# Fitting a minibinder to an ArsR family regulator

A surface rich in arginine and lysine poses two chemical problems for a binder. Its positive charges invite acidic partners, but water competes for every exposed salt bridge. Meanwhile, the hydrocarbon stems of those side chains, along with neighboring tyrosine, methionine and valine residues, form nonpolar patches with shapes of their own. The target here, an ArsR family transcriptional regulator from Euryarchaeota, presents such a surface across helices, strands and loops.

Target sequence: MKKETIDLFFSTKTLQIFLKMDEEDYVANIRHKVGCMYSYTTAKMRAFEKLGLVTSERKGRVVWYKLTDRGRVLREKLKDLVEG

Starting minibinder, 93 residues: SKKELVEKIFDKAPYGLIDAAEYMEENGFDVGDLEKIDEADSEEEMKEVADKLVDVISKEVGISKELVDELFDAEEEGDDELFNKLLEEVANQ

Structure prediction before any mutation:
């Protein structure tokens, strides 16, 4: 599936957030990688958590997100679609 | 106290602006329509929500918008030392 087709059905920034996060990451770092707003990134990470794609843990004042097994599997499929 | 109230609001903010807004409403702040806040999805909509909450915190707590902005910036970057210094300033305003 072409990147252009993905953009039609998914937000480009939402996809970039998911693809560019490290295995374990936090919103400040992710949003700098993508170049988007902190609050927007937070909302997308919460949506991923609701879908079971990440889990969260508060470490001090920072919320850390970690990919689940389902999240890793989906991420590989999405990479294939974008790059394939 | 002002300091405790601000600290608790900012305990919610890392989970999302809607979480902070819900806590604010529970404490009697007029944050407007929570459903509209929860529906915000674009960066432009999120900026509008963030700006609204800055105004509401400033008015209801009685601290400057600049201090509220600085608190958000420190929280967003995970700068605990700066955040705690700014919390002390809340008590001083």
């Amino acid at each position: 599936m072409k990147k252009e087709t993905i953009d039609l059905f998914f937000s480009t920034k939402t996809l970039q957030i998911f693809l560019k996060m490290d295995e374990e990451d936090y919103v400040a770092n992710i949003r700098h990688k993508v170049g988007c707003m902190y609050s927007y990134t937070t909302a997308k990470m919460r949506a991923f958590e609701k879908l079971g794609l990440v889990t969260s843990e508060r470490k001090g004042r920072v919320v850390w997100y970690k990919l689940t097994d389902r999240g890793r599997v989906l991420r590989e499929k999405l990479k294939d679609l974008v790059e394939g | 106290s002002k300091k405790e109230l601000v600290e608790k609001i900012f305990d919610k903010a890392p989970y999302g602006l809607i979480d902070a807004a819900e806590y604010m409403e529970e404490n009697g702040f007029d944050v407007g329509d929570l459903e509209k806040i929860d529906e915000a999805d674009s960066e432009e909509e999120m900026k509008e929500v963030a700006d609204k909450l800055v105004d509401v915190i400033s008015k209801e707590v009685g601290i400057s918008k600049e201090l509220v902005d600085e608190l958000f910036d420190a929280e967003e970057e995970g700068d605990d030392e700066l955040f705690n210094k700014l919390l002390e300033e809340v008590a001083n305003q």

All structures and changes in binding described here are computed, and none is confirmed by measurement. In each trial, a script makes one or two replacements in the incumbent, the best design so far. Replacements always refer to the binder.

## Trial 1: p.Met46Leu

Met46, in binder helix 4, rests against the target's Met37, Ser39 and Tyr40. With leucine in its place, predicted affinity is essentially unchanged, and the incumbent stays. The shorter side chain still meets Ser39 and Tyr40 but misses Met37, suggesting that this particular contact contributes little.

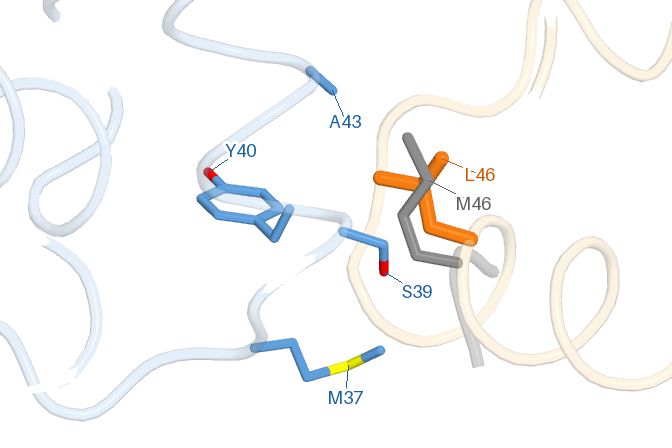
The p.Met46Leu site, with the old side chain gray, the new one orange, and target residues Met37, Ser39, Tyr40 and Ala43 blue. The close-ups each come from a single predicted structure, whose polar contacts are dashed; the description keeps to bonds found in a majority of the models.

## Trial 2: p.Lys47Glu

This replacement reverses the charge of the binder's Lys47, which lies against target Met37. The variant is level with the incumbent by the score and is not kept. Glu47 preserves the contact, although binder Met46 loses its own with Met37. A positive charge seems unnecessary here.

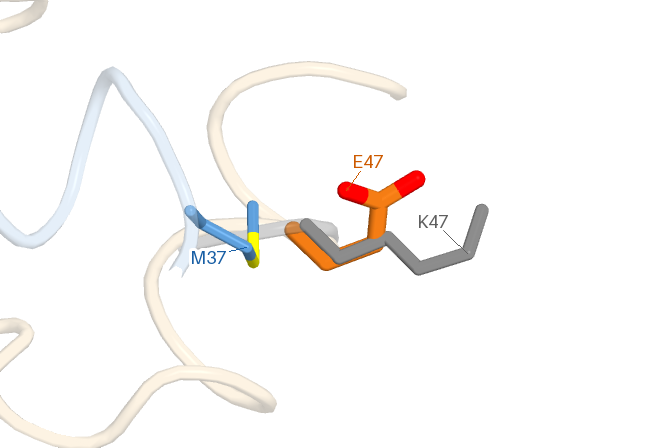
The p.Lys47Glu replacement beside target Met37.

## Trial 3: p.Ile18Phe

Ile18, in binder helix 2, has no consistent partner on the target. Phenylalanine is predicted to stabilize the complex, and the variant becomes the incumbent. The ring makes no lasting target contact either, so the contacts leave this gain unexplained. Better packing within the binder is one possibility.

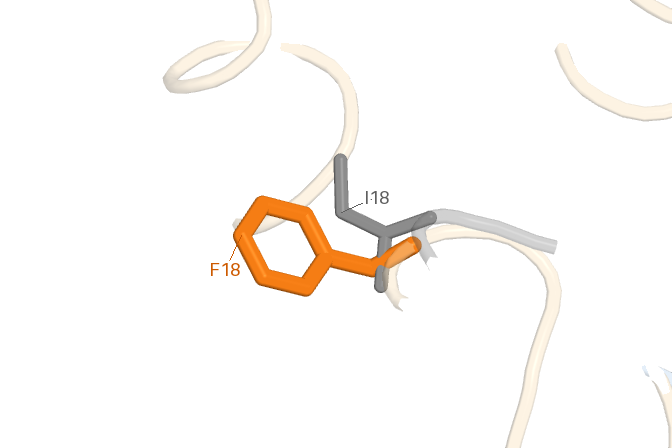
The p.Ile18Phe site, with no target residue near enough to draw.

## Trial 4: p.Asp80Arg

Asp80, in binder helix 6, lies against target Arg61 and forms a salt bridge with it. Arginine brings a large predicted loss and is discarded. The variant cannot be placed reliably on the target, plausibly because an attractive pair has become two repelling positive charges.

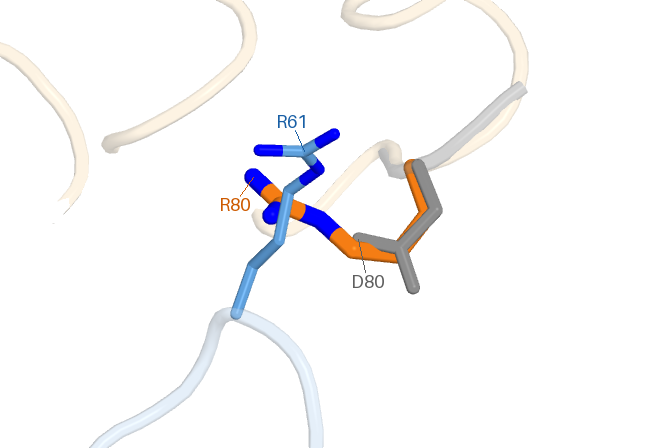
The p.Asp80Arg variant overlaid on the earlier design's pose, near target Arg61.

## Trial 5: p.Asp41Glu

From a binder loop, Asp41 forms a salt bridge with target Lys44. Glutamate keeps the charge and adds one methylene group. Predicted affinity is lower, so aspartate stays. Glu41 loses the bridge and only grazes target Tyr40, which suggests that the longer chain misplaces its carboxylate.

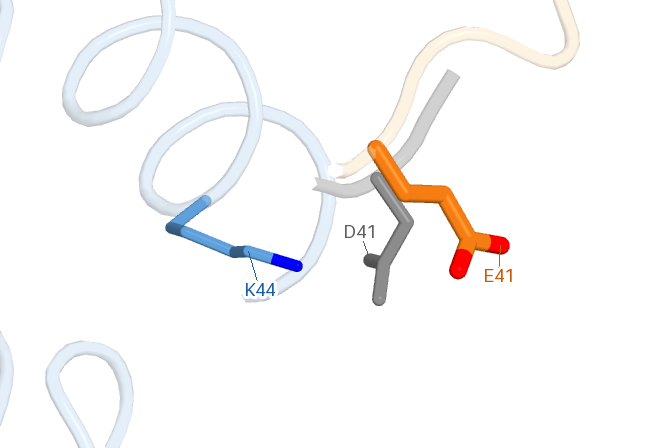
The p.Asp41Glu replacement with target Lys44.

## Trial 6: p.Glu76Leu + p.Phe83Leu

Glu76, in binder helix 5, contacts target Tyr38, while Phe83, in helix 6, leans on target Arg61. With leucine at both positions, the design is expected to be a much weaker binder and is dropped. No dependable bound arrangement emerges. Losing the acid or the aromatic ring could be responsible, but this trial cannot separate them.

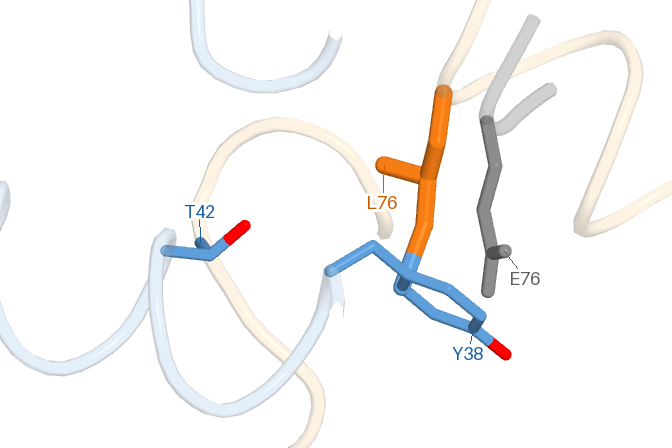
The p.Glu76Leu replacement with target Tyr38 and Thr42.

## Trial 7: p.Pro14Leu

Pro14, in binder helix 1, only brushes the target's Tyr38, Thr42, Arg58, Arg61, Val63 and Tyr65. Leucine gives a large predicted gain and is carried forward. It settles against Arg58, Arg61 and Val63, although binder Asp11 loses a backbone hydrogen bond with Arg58. Leucine probably reaches nonpolar surface, including the arginine stems, that the compact proline ring leaves uncovered.

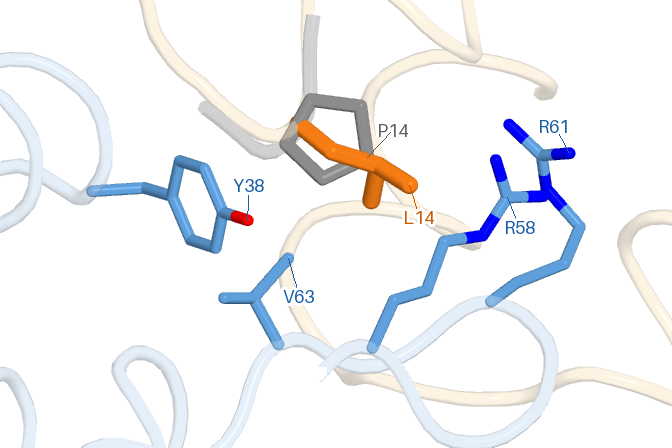
The p.Pro14Leu replacement among target Tyr38, Arg58, Arg61 and Val63.

## Trial 8: p.Tyr15Glu

The binder's Tyr15 sits against target Arg46 and Val63 and makes a backbone hydrogen bond with Arg46. The glutamate variant is far inferior by the score, so tyrosine remains. The hydrogen bond survives, but the ring's packing disappears, and binder Leu14 also loses Val63. Even near an arginine, an acid apparently cannot make up for that buried surface.

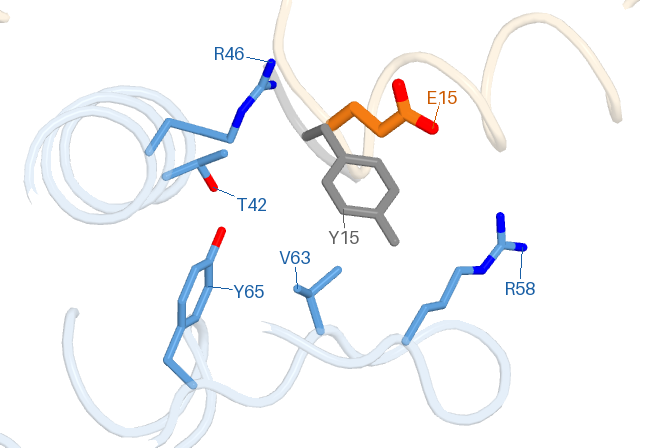
The p.Tyr15Glu site with target Thr42, Arg46, Arg58, Val63 and Tyr65.

## Trial 9: p.Asp80Glu

In the incumbent, Asp80 touches target Arg61 and hydrogen bonds to its backbone. Lengthening the acid leaves predicted affinity about the same, and the change is not adopted. Glu80 keeps the contact without the hydrogen bond. Together with trial 4, this suggests that charge matters more here than exact length.

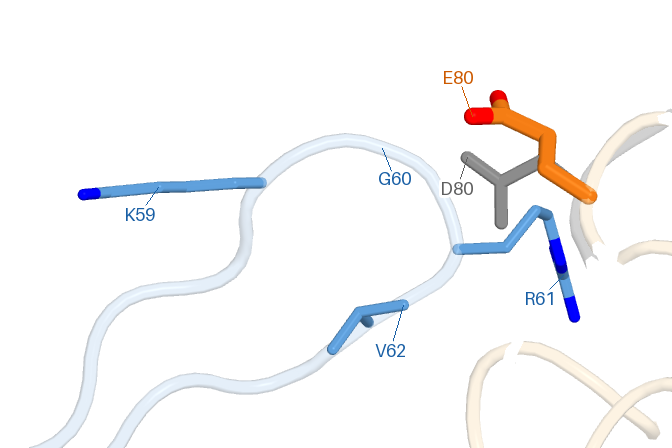
The p.Asp80Glu replacement alongside target Lys59, Gly60, Arg61 and Val62.

## Trial 10: p.Tyr15Glu + p.Glu43Phe

Binder Tyr15, the partner of target Arg46 and Val63, now changes together with Glu43 in helix 4. That glutamate forms a salt bridge with target Lys13, hydrogen bonds to the backbone of target Met37, and nestles against the target's Cys36, Met37 and Tyr40. The pair is predicted to destabilize the complex severely and is rejected. Its binding geometry is uncertain. Since p.Tyr15Glu alone already brings a large predicted loss, this trial says little about phenylalanine.

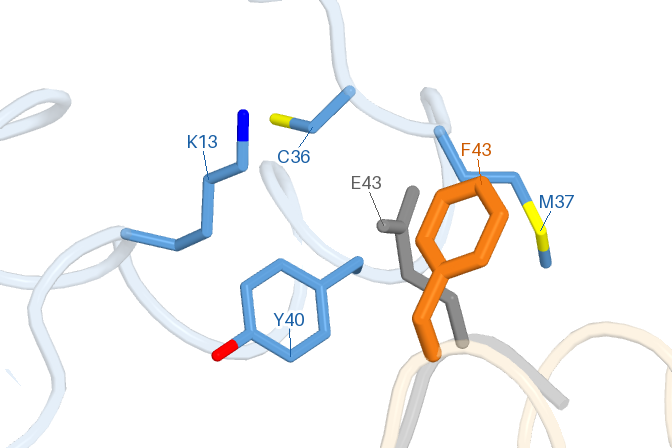
The p.Glu43Phe replacement with target Lys13, Cys36, Met37 and Tyr40.

## Trial 11: p.Met46Leu + p.Gly78Val

Binder Met46 contacts target Met37, Ser39 and Tyr40, whereas Gly78, in a binder loop, scarcely reaches target Ala28 and Val62. The double replacement is superior by the score and becomes the incumbent.

Val78 now presses against target Val62, and Leu46 retains only Tyr40. Elsewhere, binder Tyr15 loses its contacts with target Arg46, and binder Glu43 loses target Cys36. Because p.Met46Leu is neutral in trial 1, the new nonpolar contact between valines is the likelier cause, though that comparison involves an earlier design and Val78 is not tested alone.

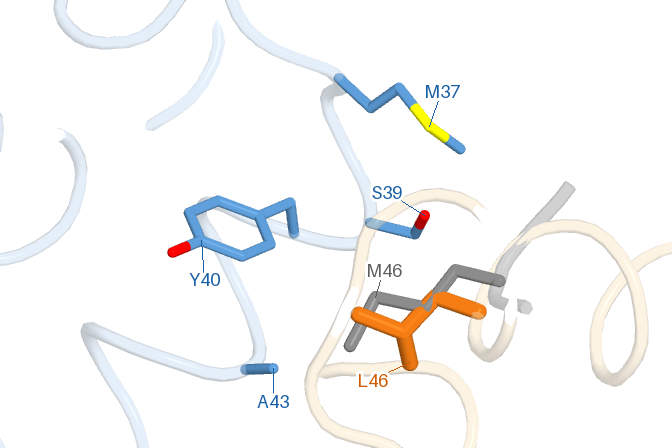
The p.Met46Leu replacement near target Met37, Ser39, Tyr40 and Ala43.

## Trial 12: p.Lys47Gln

Binder Lys47 now makes only glancing contact with target Met37. With glutamine there, predicted affinity is much lower, and the incumbent stands. The variant has no well-defined placement on the target. The contacts do not explain this, and lost charge is a poor explanation, since an earlier design tolerates glutamate in trial 2.

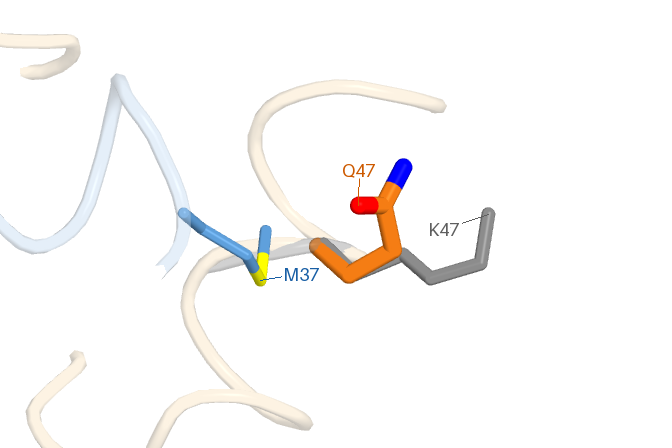
The p.Lys47Gln variant superimposed on the earlier design's pose, beside target Met37.

## Trial 13: p.Glu75Arg + p.Glu77Asp

In binder helix 5, Glu75 forms a salt bridge with target Arg61, and Glu77 forms one with target Arg31. Replacing both produces a large predicted loss, and neither change is kept.

Asp77 maintains its bridge, but Arg75 lies against Arg61, bringing like charges together. Binder Asn84 gains a hydrogen bond to Arg61, while binder Phe10 and Asp11 lose their bonds to it, and binder Asp41 loses its bridge to target Lys44. Repulsion is a reasonable suspect, although neither replacement is isolated.

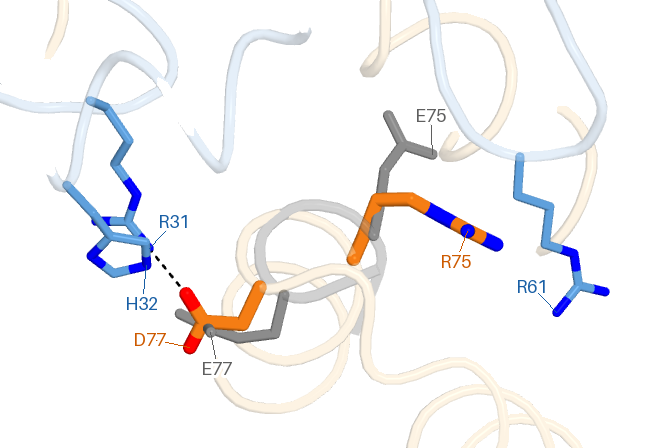
The p.Glu75Arg + p.Glu77Asp replacements with target Arg31, His32 and Arg61.

## Trial 14: p.Gly16Lys

Gly16 links the binder's first two helices and lightly touches target Thr42. The lysine variant is expected to be a far weaker binder and is set aside. How it would sit on the target is unclear. Lysine may crowd the interface, repel the basic surface, or strain a turn that needs glycine's flexibility.

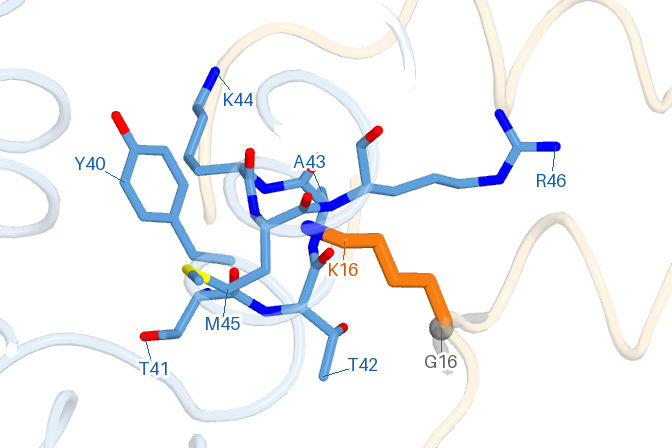
The p.Gly16Lys variant overlaid on the earlier design's pose, with target residues Tyr40 through Arg46.

## Trial 15: p.Glu43Phe

Binder Glu43 still bridges to target Lys13, hydrogen bonds to the backbone of target Met37, and lies against Met37 and Tyr40. Phenylalanine alone is predicted to destabilize the complex greatly, so glutamate stays. No trustworthy model of the complex results. A phenyl ring can make neither polar bond, which probably accounts for the loss.

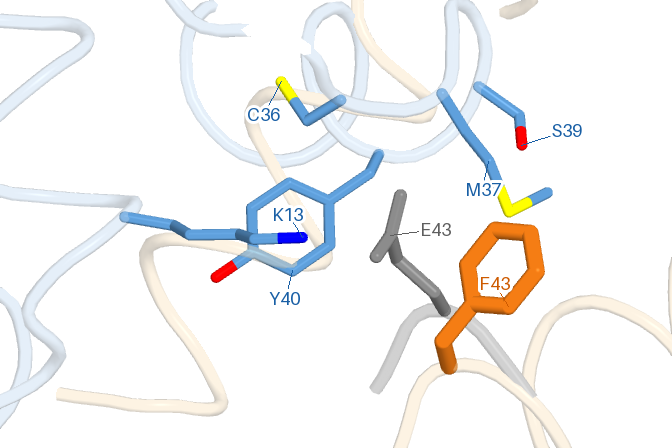
The p.Glu43Phe variant placed on the earlier design's pose, among target Lys13, Cys36, Met37, Ser39 and Tyr40.

## Trial 16: p.Leu14Gln + p.Phe18Trp

Binder Leu14 rests on target Arg58 and Arg61, and binder Phe18 by now reaches target Arg46. By the score, the double variant is far inferior, and the incumbent holds. The new contacts cannot be assigned reliably. Glutamine may be too polar for the arginine stems, or tryptophan too bulky, but their effects are confounded.

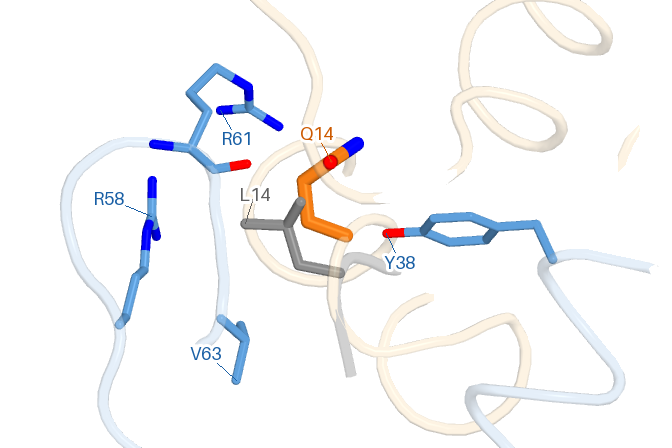
The p.Leu14Gln variant superimposed on the earlier design's pose, with target Tyr38, Arg58, Arg61 and Val63.

## Trial 17: p.Glu76Asp

Binder Glu76 lies along target Tyr38, and aspartate shortens it by one methylene group. Predicted affinity is much lower, so glutamate is retained. Asp76 still touches Tyr38, but binder Val78 loses target Val62. The shorter side chain may shift the adjoining loop, and keeping the charge appears insufficient.

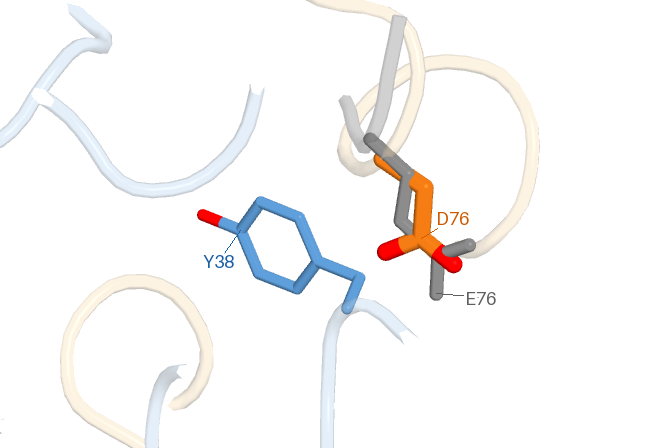
The p.Glu76Asp replacement against target Tyr38.

## The resulting design

The best design overall is the incumbent from trial 11, carrying p.Pro14Leu + p.Ile18Phe + p.Met46Leu + p.Gly78Val. It is expected to be a much stronger binder than the starting design, and its interface is modelled with confidence.

Final sequence: SKKELVEKIFDKALYGLFDAAEYMEENGFDVGDLEKIDEADSEEELKEVADKLVDVISKEVGISKELVDELFDAEEEVDDELFNKLLEEVANQ

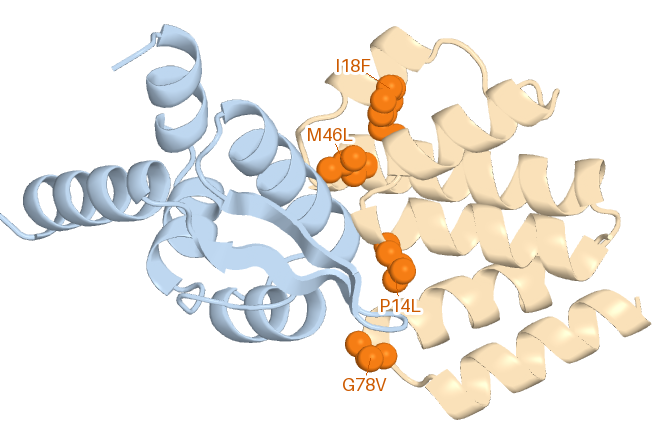
The whole final complex, with the target pale blue, the binder pale orange, and side chains that differ from the start as orange spheres.

## What this target wants from a binder

The predictions favor well-placed acids facing the target's basic residues. In the final model, binder Asp11 pairs with target Arg58 and Arg61, Asp19 with target Arg46, and Asp38 with target Arg46 and Lys50. Binder Asp41, Glu43, Glu75 and Glu77 pair with target Lys44, Lys13, Arg61 and Arg31, respectively. Length can matter as well as charge: aspartate is preferred at binder position 41 and glutamate at 76, while position 80 accepts either.

The predicted gains all accompany nonpolar replacements. The favored binder has leucine at 14 against target Arg58 and Arg61, tyrosine at 15 against target Val63, phenylalanine at 18 beside target Arg46, and probably valine at 78 against target Val62. Binder position 46 takes methionine or leucine against target Tyr40.

The predictions disfavor positive charges near target Arg61, lysine in place of binder Gly16, and, for unclear reasons, glutamine at binder position 47. They also argue against trading the binder's Tyr15 ring for an acid, or its Glu43 carboxylate for a ring: each patch of this mixed surface appears to need its own chemistry.